The starting design is a nanobody (VHH) that sits against the strands of a TRAM domain-containing protein, using all three CDRs and a little framework.

Target: MSDPIEESIALTLTESVGEEITVVAMKSRKQSSLPYSRLPSGKIVLFEERDPFSYRIKPGDVVDCVIKIVKPSYIIVKPIRIRRR

Starting nanobody: QVQLQESGGGLVQPGGSLRLSCAASGRIPGVTSGSWFRQAPGKEREFVAVAFIRTGYTFYADSVQGRFTVSRDDAKNTVYLQMNSLKPEDTAVYYCAIRVRITEFQRYTYWGQGTQVTVSA

Structure prediction before any mutation:
Amino acid sequence: MSDPIEESIALTLTESVGEEITVVAMKSRKQSSLPYSRLPSGKIVLFEERDPFSYRIKPGDVVDCVIKIVKPSYIIVKPIRIRRR
Amino acid sequence: QVQLQESGGGLVQPGGSLRLSCAASGRIPGVTSGSWFRQAPGKEREFVAVAFIRTGYTFYADSVQGRFTVSRDDAKNTVYLQMNSLKPEDTAVYYCAIRVRITEFQRYTYWGQGTQVTVSA
């Protein structure tokens, strides 16, 4: 069983610039229409709009990302790899 | 069990260059990326650069873009950081990080012990 303090530290570090995360793309309800995602913390995950790769993401895709920008209520990520699941 | 060891740090003049290396003591399966972070005294650790294995994609913090180059030698289990045009603001302890995929959604990070880079006149 892992040390609870070590798990807490690891979770804290997952929302910083340069960190890698994997998310499942979700359908947006807004007219902007790019898919988005959410972290377990509840923060919104936005795929970088200037990156043409972001426009290949479809709802349900599993997307490997790197965090580029962190804000209080959302993060902006660059999609590195899209896996259709 | 697997240990990461940084090398190549030291004292350098402004405008100078250093090359950091990070070697793993053994084979690490499932590596997704090699990266560098740094921490100056009294500041939080900050991201510097990452190189992704599968795609070859690299990404840099704005403060080092155009001056630093991250690379990797898979045959040697080694990650590098070439640092050019060094400034006093680059003074920090530099940490190597190697990330591995544990599950589809979870990663683990191996951290090095750090190497000091000091840029001063």

Numbering runs sequentially along each chain, with no antibody scheme. The binder's Thr32, Ser33, Arg99 and Arg107 converge on target Glu20. Its CDR2 aromatics cover a patch around target Val66 and Ile80, while CDR3 also reaches target Thr22, Val24, Val62 and Asp64. All structures and binding changes here come from computation, not measurement.

## Variant 1: F52Y/R107L

Binder Phe52 rests against target Glu20, Val66 and Ile80, while binder Arg107 forms salt bridges with Glu20 and Asp64 and a hydrogen bond with Thr22. Predicted binding deteriorates after these mutations.

Tyr52 loses target Val66, Leu107 only touches Glu20, and binder Glu104 loses its salt bridge to Arg83. Giving up polar contacts for nothing in return may be the cost, though either mutation could be responsible.

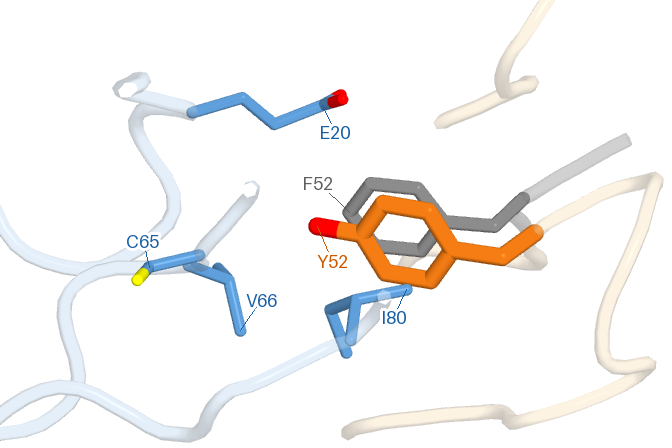
F52Y, with the old side chain gray, the new one orange, and target Glu20, Cys65, Val66 and Ile80 blue. In every panel, a dashed line is a polar contact in that particular model; the text follows the consensus of the predictions, so the two can differ.

## Variant 2: S33D

Binder Ser33 hydrogen-bonds to target Glu20. With aspartate here, the nanobody is expected to bind far less strongly.

No reliable pose emerges. Placing one carboxylate beside another probably turns a hydrogen bond into repulsion.

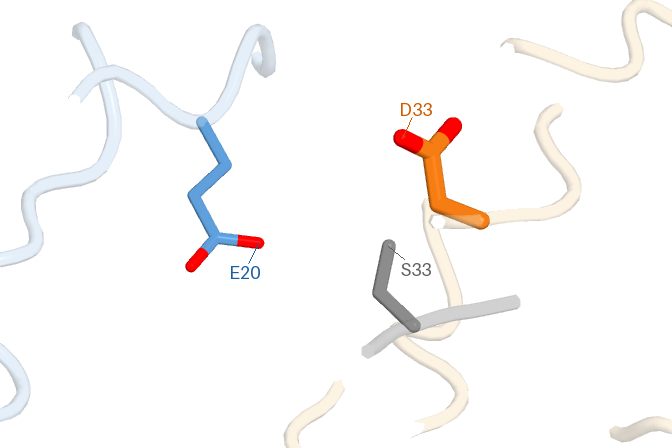
S33D beside target Glu20.

## Variant 3: F105Y

Binder Phe105 lies on target Thr22, Val24 and Val62. The mutation severely undermines the modelled interaction.

The binder can no longer be placed with confidence. Tyrosine adds only a hydroxyl, so this largely nonpolar patch may lack the room or a partner for it.

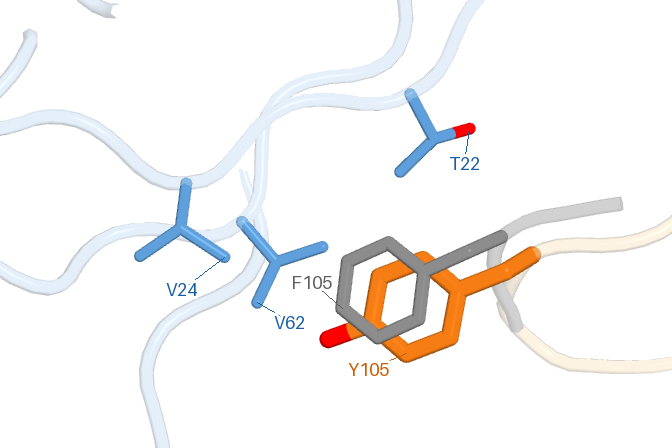
F105Y with target Thr22, Val24 and Val62.

## Variant 4: V50I/F59L

Binder Val50 grazes target Glu20, and binder Phe59 contacts Val66 and Lys68. The pair seems to hurt predicted binding badly.

The pose is uncertain, leaving no contacts to explain why. Both swaps stay hydrophobic, which suggests a problem of shape.

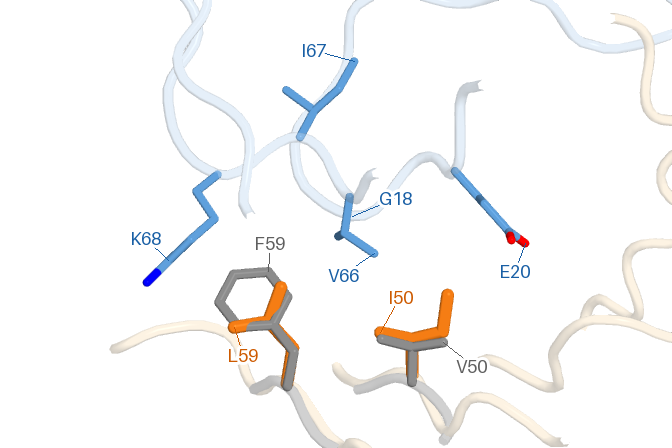
V50I/F59L near target Gly18, Glu20, Val66 and Lys68.

## Variant 5: V50I/R101G

The same change at Val50 now comes with removal of binder Arg101, which pairs with target Asp64 but lies near the target's Arg81 and Arg83. Computed affinity falls.

Ile50 now packs against target Glu20, binder Tyr108 picks up Ile9, and Gly101 makes no lasting contact. Losing the salt bridge may outweigh any relief from repulsion, although glycine's effect is not isolated.

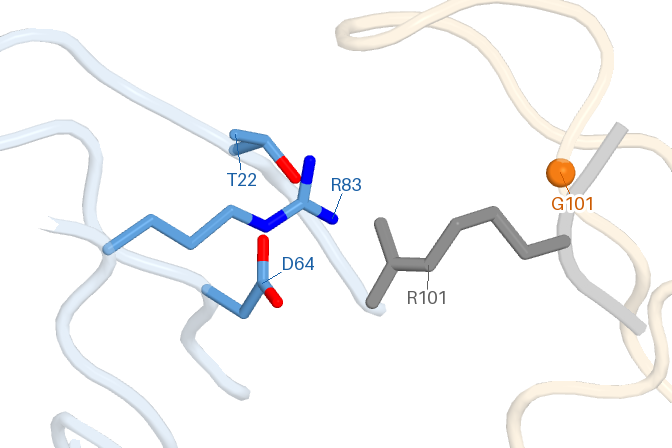
R101G with target Thr22, Asp64 and Arg83.

## Variant 6: T32H/V50N

Binder Thr32 hydrogen-bonds to target Glu20, which Val50 only brushes. Against the working design, still the starting sequence, this variant is predicted to be far worse.

It has no dependable pose. Histidine may be too bulky to replace the hydroxyl, or asparagine may disturb local packing.

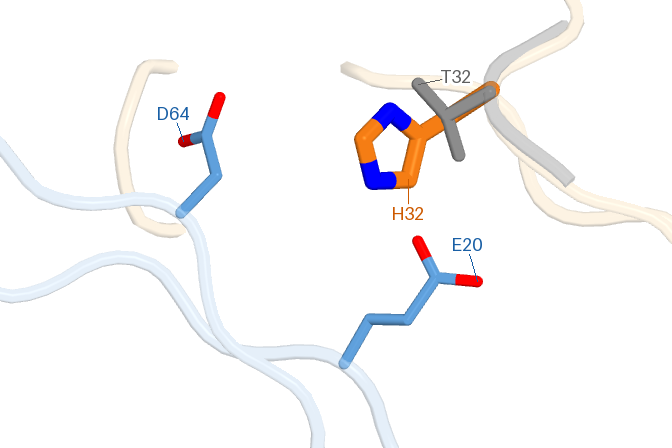
T32H laid onto the earlier pose, near target Glu20 and Asp64.

## Variant 7: E104F

Binder Glu104 touches target Val62 and forms a salt bridge with Arg83. Modelled binding deteriorates sharply after the mutation.

Where the binder sits becomes unclear. A phenyl ring cannot replace the charge pairing, which is a plausible cause.

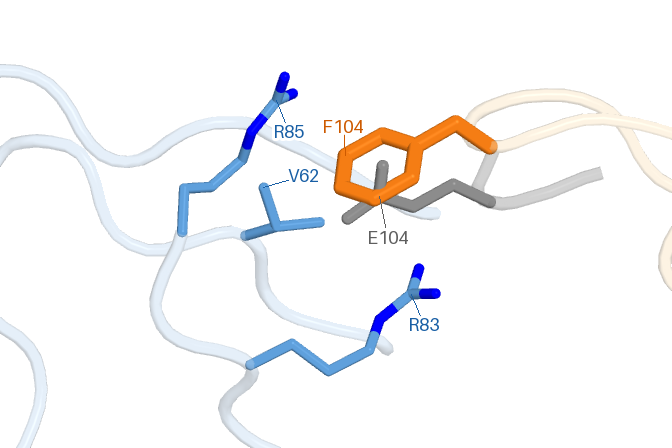
E104F with target Val62, Arg83 and Arg85.

## Variant 8: S33H/T55L

Binder Ser33 donates a hydrogen bond to target Glu20, and binder Thr55 just reaches Ile80. So mutated, the nanobody is predicted to bind much more weakly.

No trustworthy placement results. Crowding at target Glu20 is a reasonable guess, but leucine may contribute.

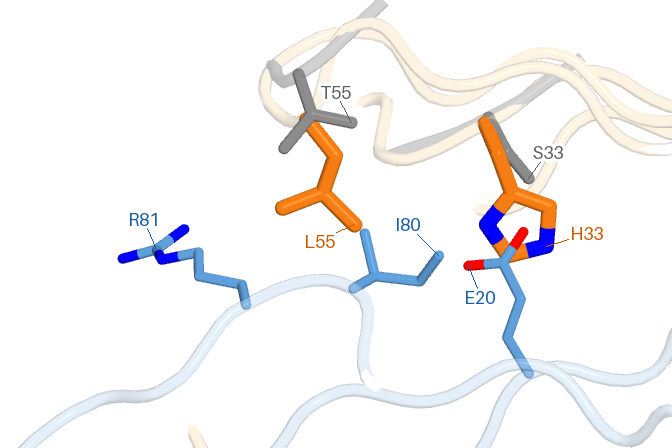
S33H/T55L laid onto the earlier pose, with target Glu20, Ile80 and Arg81.

## Variant 9: F59Y/E104W

Binder Phe59 covers target Val66 and Lys68, while Glu104 meets target Val62 and Arg83. These mutations greatly weaken the computed interaction.

The pose is unresolved. As with E104F, an aromatic replaces the acid facing target Arg83, so the cause may be shared.

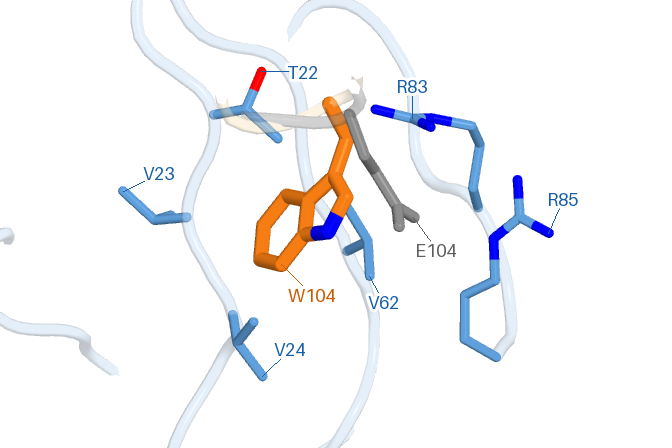
E104W laid onto the earlier pose, near target Val24, Val62, Arg83 and Arg85.

## Variant 10: R54L/Y57W

Binder Arg54 lies against target Arg81 despite their like charges, and binder Tyr57 rests on Lys78 and Ile80. The pair looks very damaging to predicted binding.

There is no credible pose to inspect. Removing repulsion ought to help, so perhaps tryptophan is too large or leucine fits poorly.

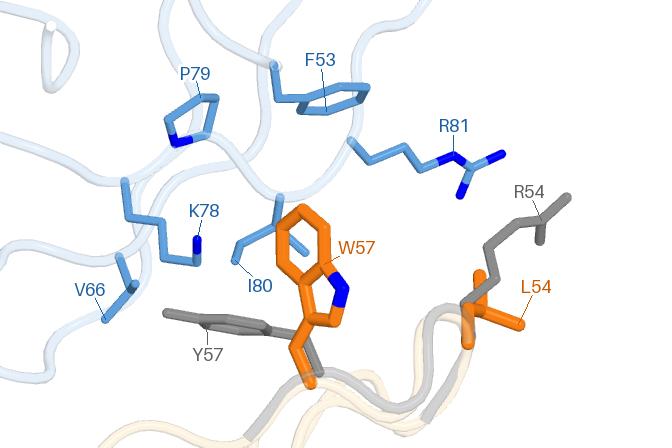
R54L/Y57W with target Val66, Lys78, Ile80 and Arg81.

## Variant 11: F105T/R107K

Binder Phe105 covers target Thr22, Val24 and Val62, and binder Arg107 links Glu20, Thr22 and Asp64. Expected affinity falls steeply.

The binding geometry is uncertain. Threonine probably covers too little of the nonpolar patch, and lysine may not reproduce arginine's hydrogen bonds.

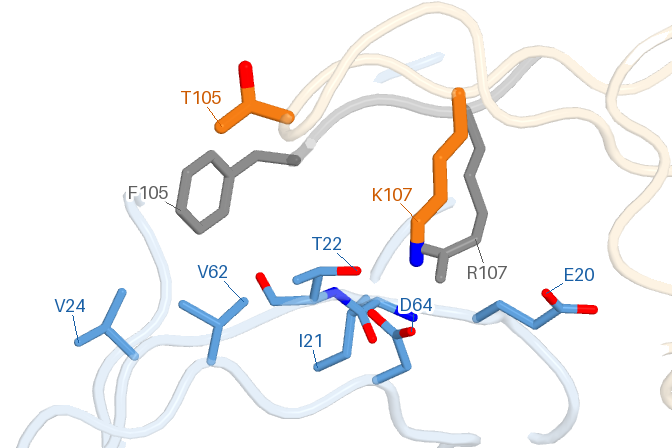
F105T/R107K laid onto the earlier pose, with target Glu20, Thr22, Val24, Val62 and Asp64.

## Variant 12: F52H/F105Y

Binder Phe52 contacts target Glu20, Val66 and Ile80, and Phe105 occupies the patch around target Val24. The prediction is far worse than for the working design.

No convincing pose appears. F105Y alone does similar damage, so this says little about His52.

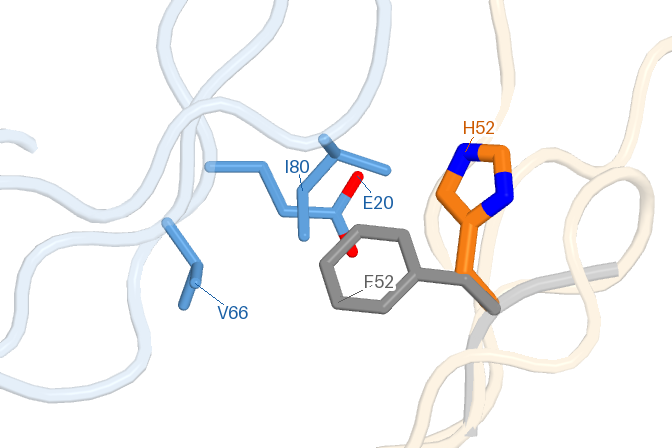
F52H laid onto the earlier pose, with target Glu20, Val66 and Ile80.

## Variant 13: F59L/E104D

Both mutations shrink binder side chains: Phe59 on target Val66 and Lys68, and Glu104 on target Val62 and Arg83. Predicted binding deteriorates.

The pose shifts, with Leu59 keeping both partners. Asp104 pairs with target Arg83 and Arg85 but leaves Val62. The shorter side chains may fit less well, despite the extra salt bridge.

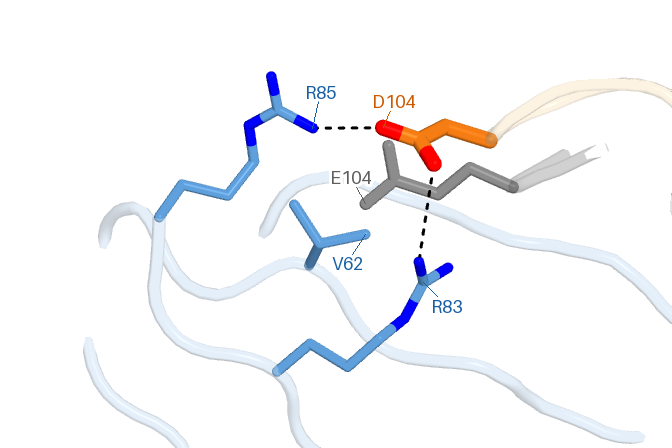
E104D with target Val62, Arg83 and Arg85.

## Variant 14: F52V/R107Y

Binder Phe52 spans target Glu20, Val66 and Ile80, while Arg107 bridges target Glu20 and Asp64 and hydrogen-bonds to Thr22. This variant is expected to bind more strongly, and it becomes the working design.

Val52 touches only target Ile80. Tyr107 gives up the salt bridges but keeps the Thr22 hydrogen bond and lies across Glu20 and Ile21. Binder Tyr57 gains target Val66, and binder Arg99 hydrogen-bonds to the Glu20 backbone. Unlike leucine, tyrosine offers both a broad surface and a polar group, and valine may let its neighbours settle closer. Neither mutation can take the credit alone.

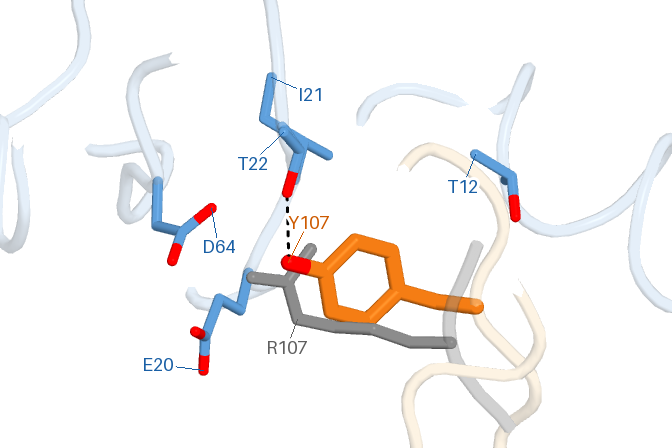
R107Y with target Glu20, Ile21, Thr22 and Asp64.

## Variant 15: G30N/R54Y

Binder Gly30 has no persistent target contact, and Arg54 still sits against target Arg81. The mutations reinforce the modelled interaction, and both are carried forward.

Asn30 also lacks a steady partner, while Tyr54 packs against target Ile80 and Arg81. Binder Thr55 settles onto Ile80, and binder Arg101 gains a hydrogen bond to Thr22. Exchanging repulsion for ring packing is the likeliest explanation, though Asn30 could act indirectly.

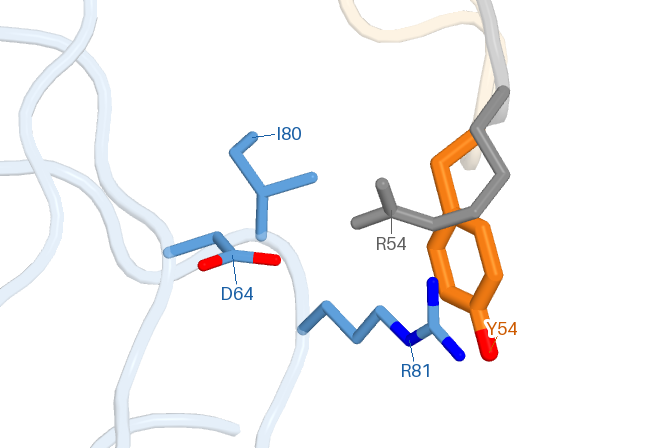
R54Y with target Asp64, Ile80 and Arg81.

## Variant 16: T55N

In the working design, binder Thr55 rests on target Ile80. With asparagine, predicted affinity rises, and the mutation is kept.

Asn55 touches the same residue, so the contacts do not explain the gain.

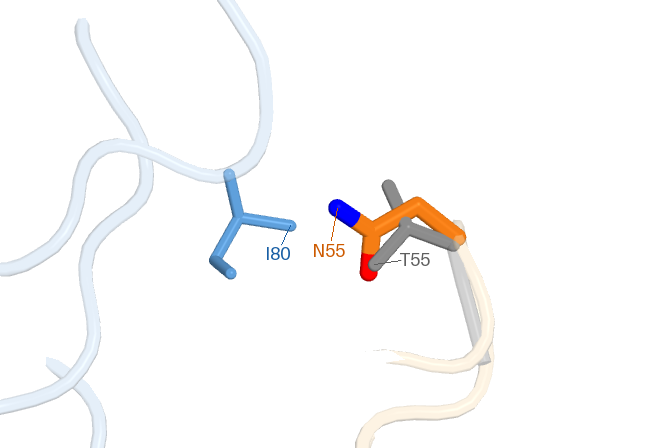
T55N beside target Ile80, with the old binder laid onto the new pose.

## What the predictions favor

The best design is F52V/R107Y/G30N/R54Y/T55N. It has a confidently modelled interface and is predicted to bind far better than the start.

Final nanobody: QVQLQESGGGLVQPGGSLRLSCAASGRIPNVTSGSWFRQAPGKEREFVAVAVIYNGYTFYADSVQGRFTVSRDDAKNTVYLQMNSLKPEDTAVYYCAIRVRITEFQYYTYWGQGTQVTVSA

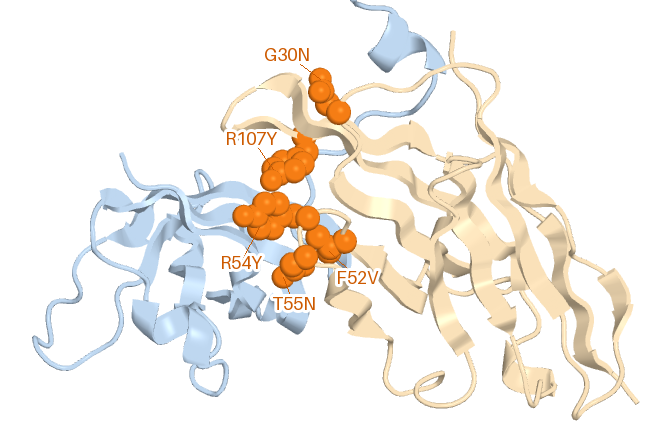
The final complex, with the target pale blue, the binder pale orange and the mutated side chains as orange spheres.

Around target Glu19 and Glu20, the predictions favor the binder's small hydroxyl residues Thr32 and Ser33, with Arg99 supplying the countercharge. In the rest of CDR3, they favor Arg101 facing target Asp64, Glu104 facing Arg83, Phe105 on the Val24 and Val62 patch, and a Tyr107 that both packs and hydrogen-bonds to Thr22.

Over target Val66, Lys68, Ile80 and Arg81, the preferred binder surface is uncharged and largely aromatic: Tyr54, Tyr57 and Phe59, with the smaller Val52 and Asn55 alongside. Several of these preferences rest on paired mutations.

The clearest things to avoid in the binder are an acid at 33, an aromatic at 104 and an added hydroxyl at 105. With less certainty, the predictions also disfavor histidine at 32 or 33 and a positive charge at 54.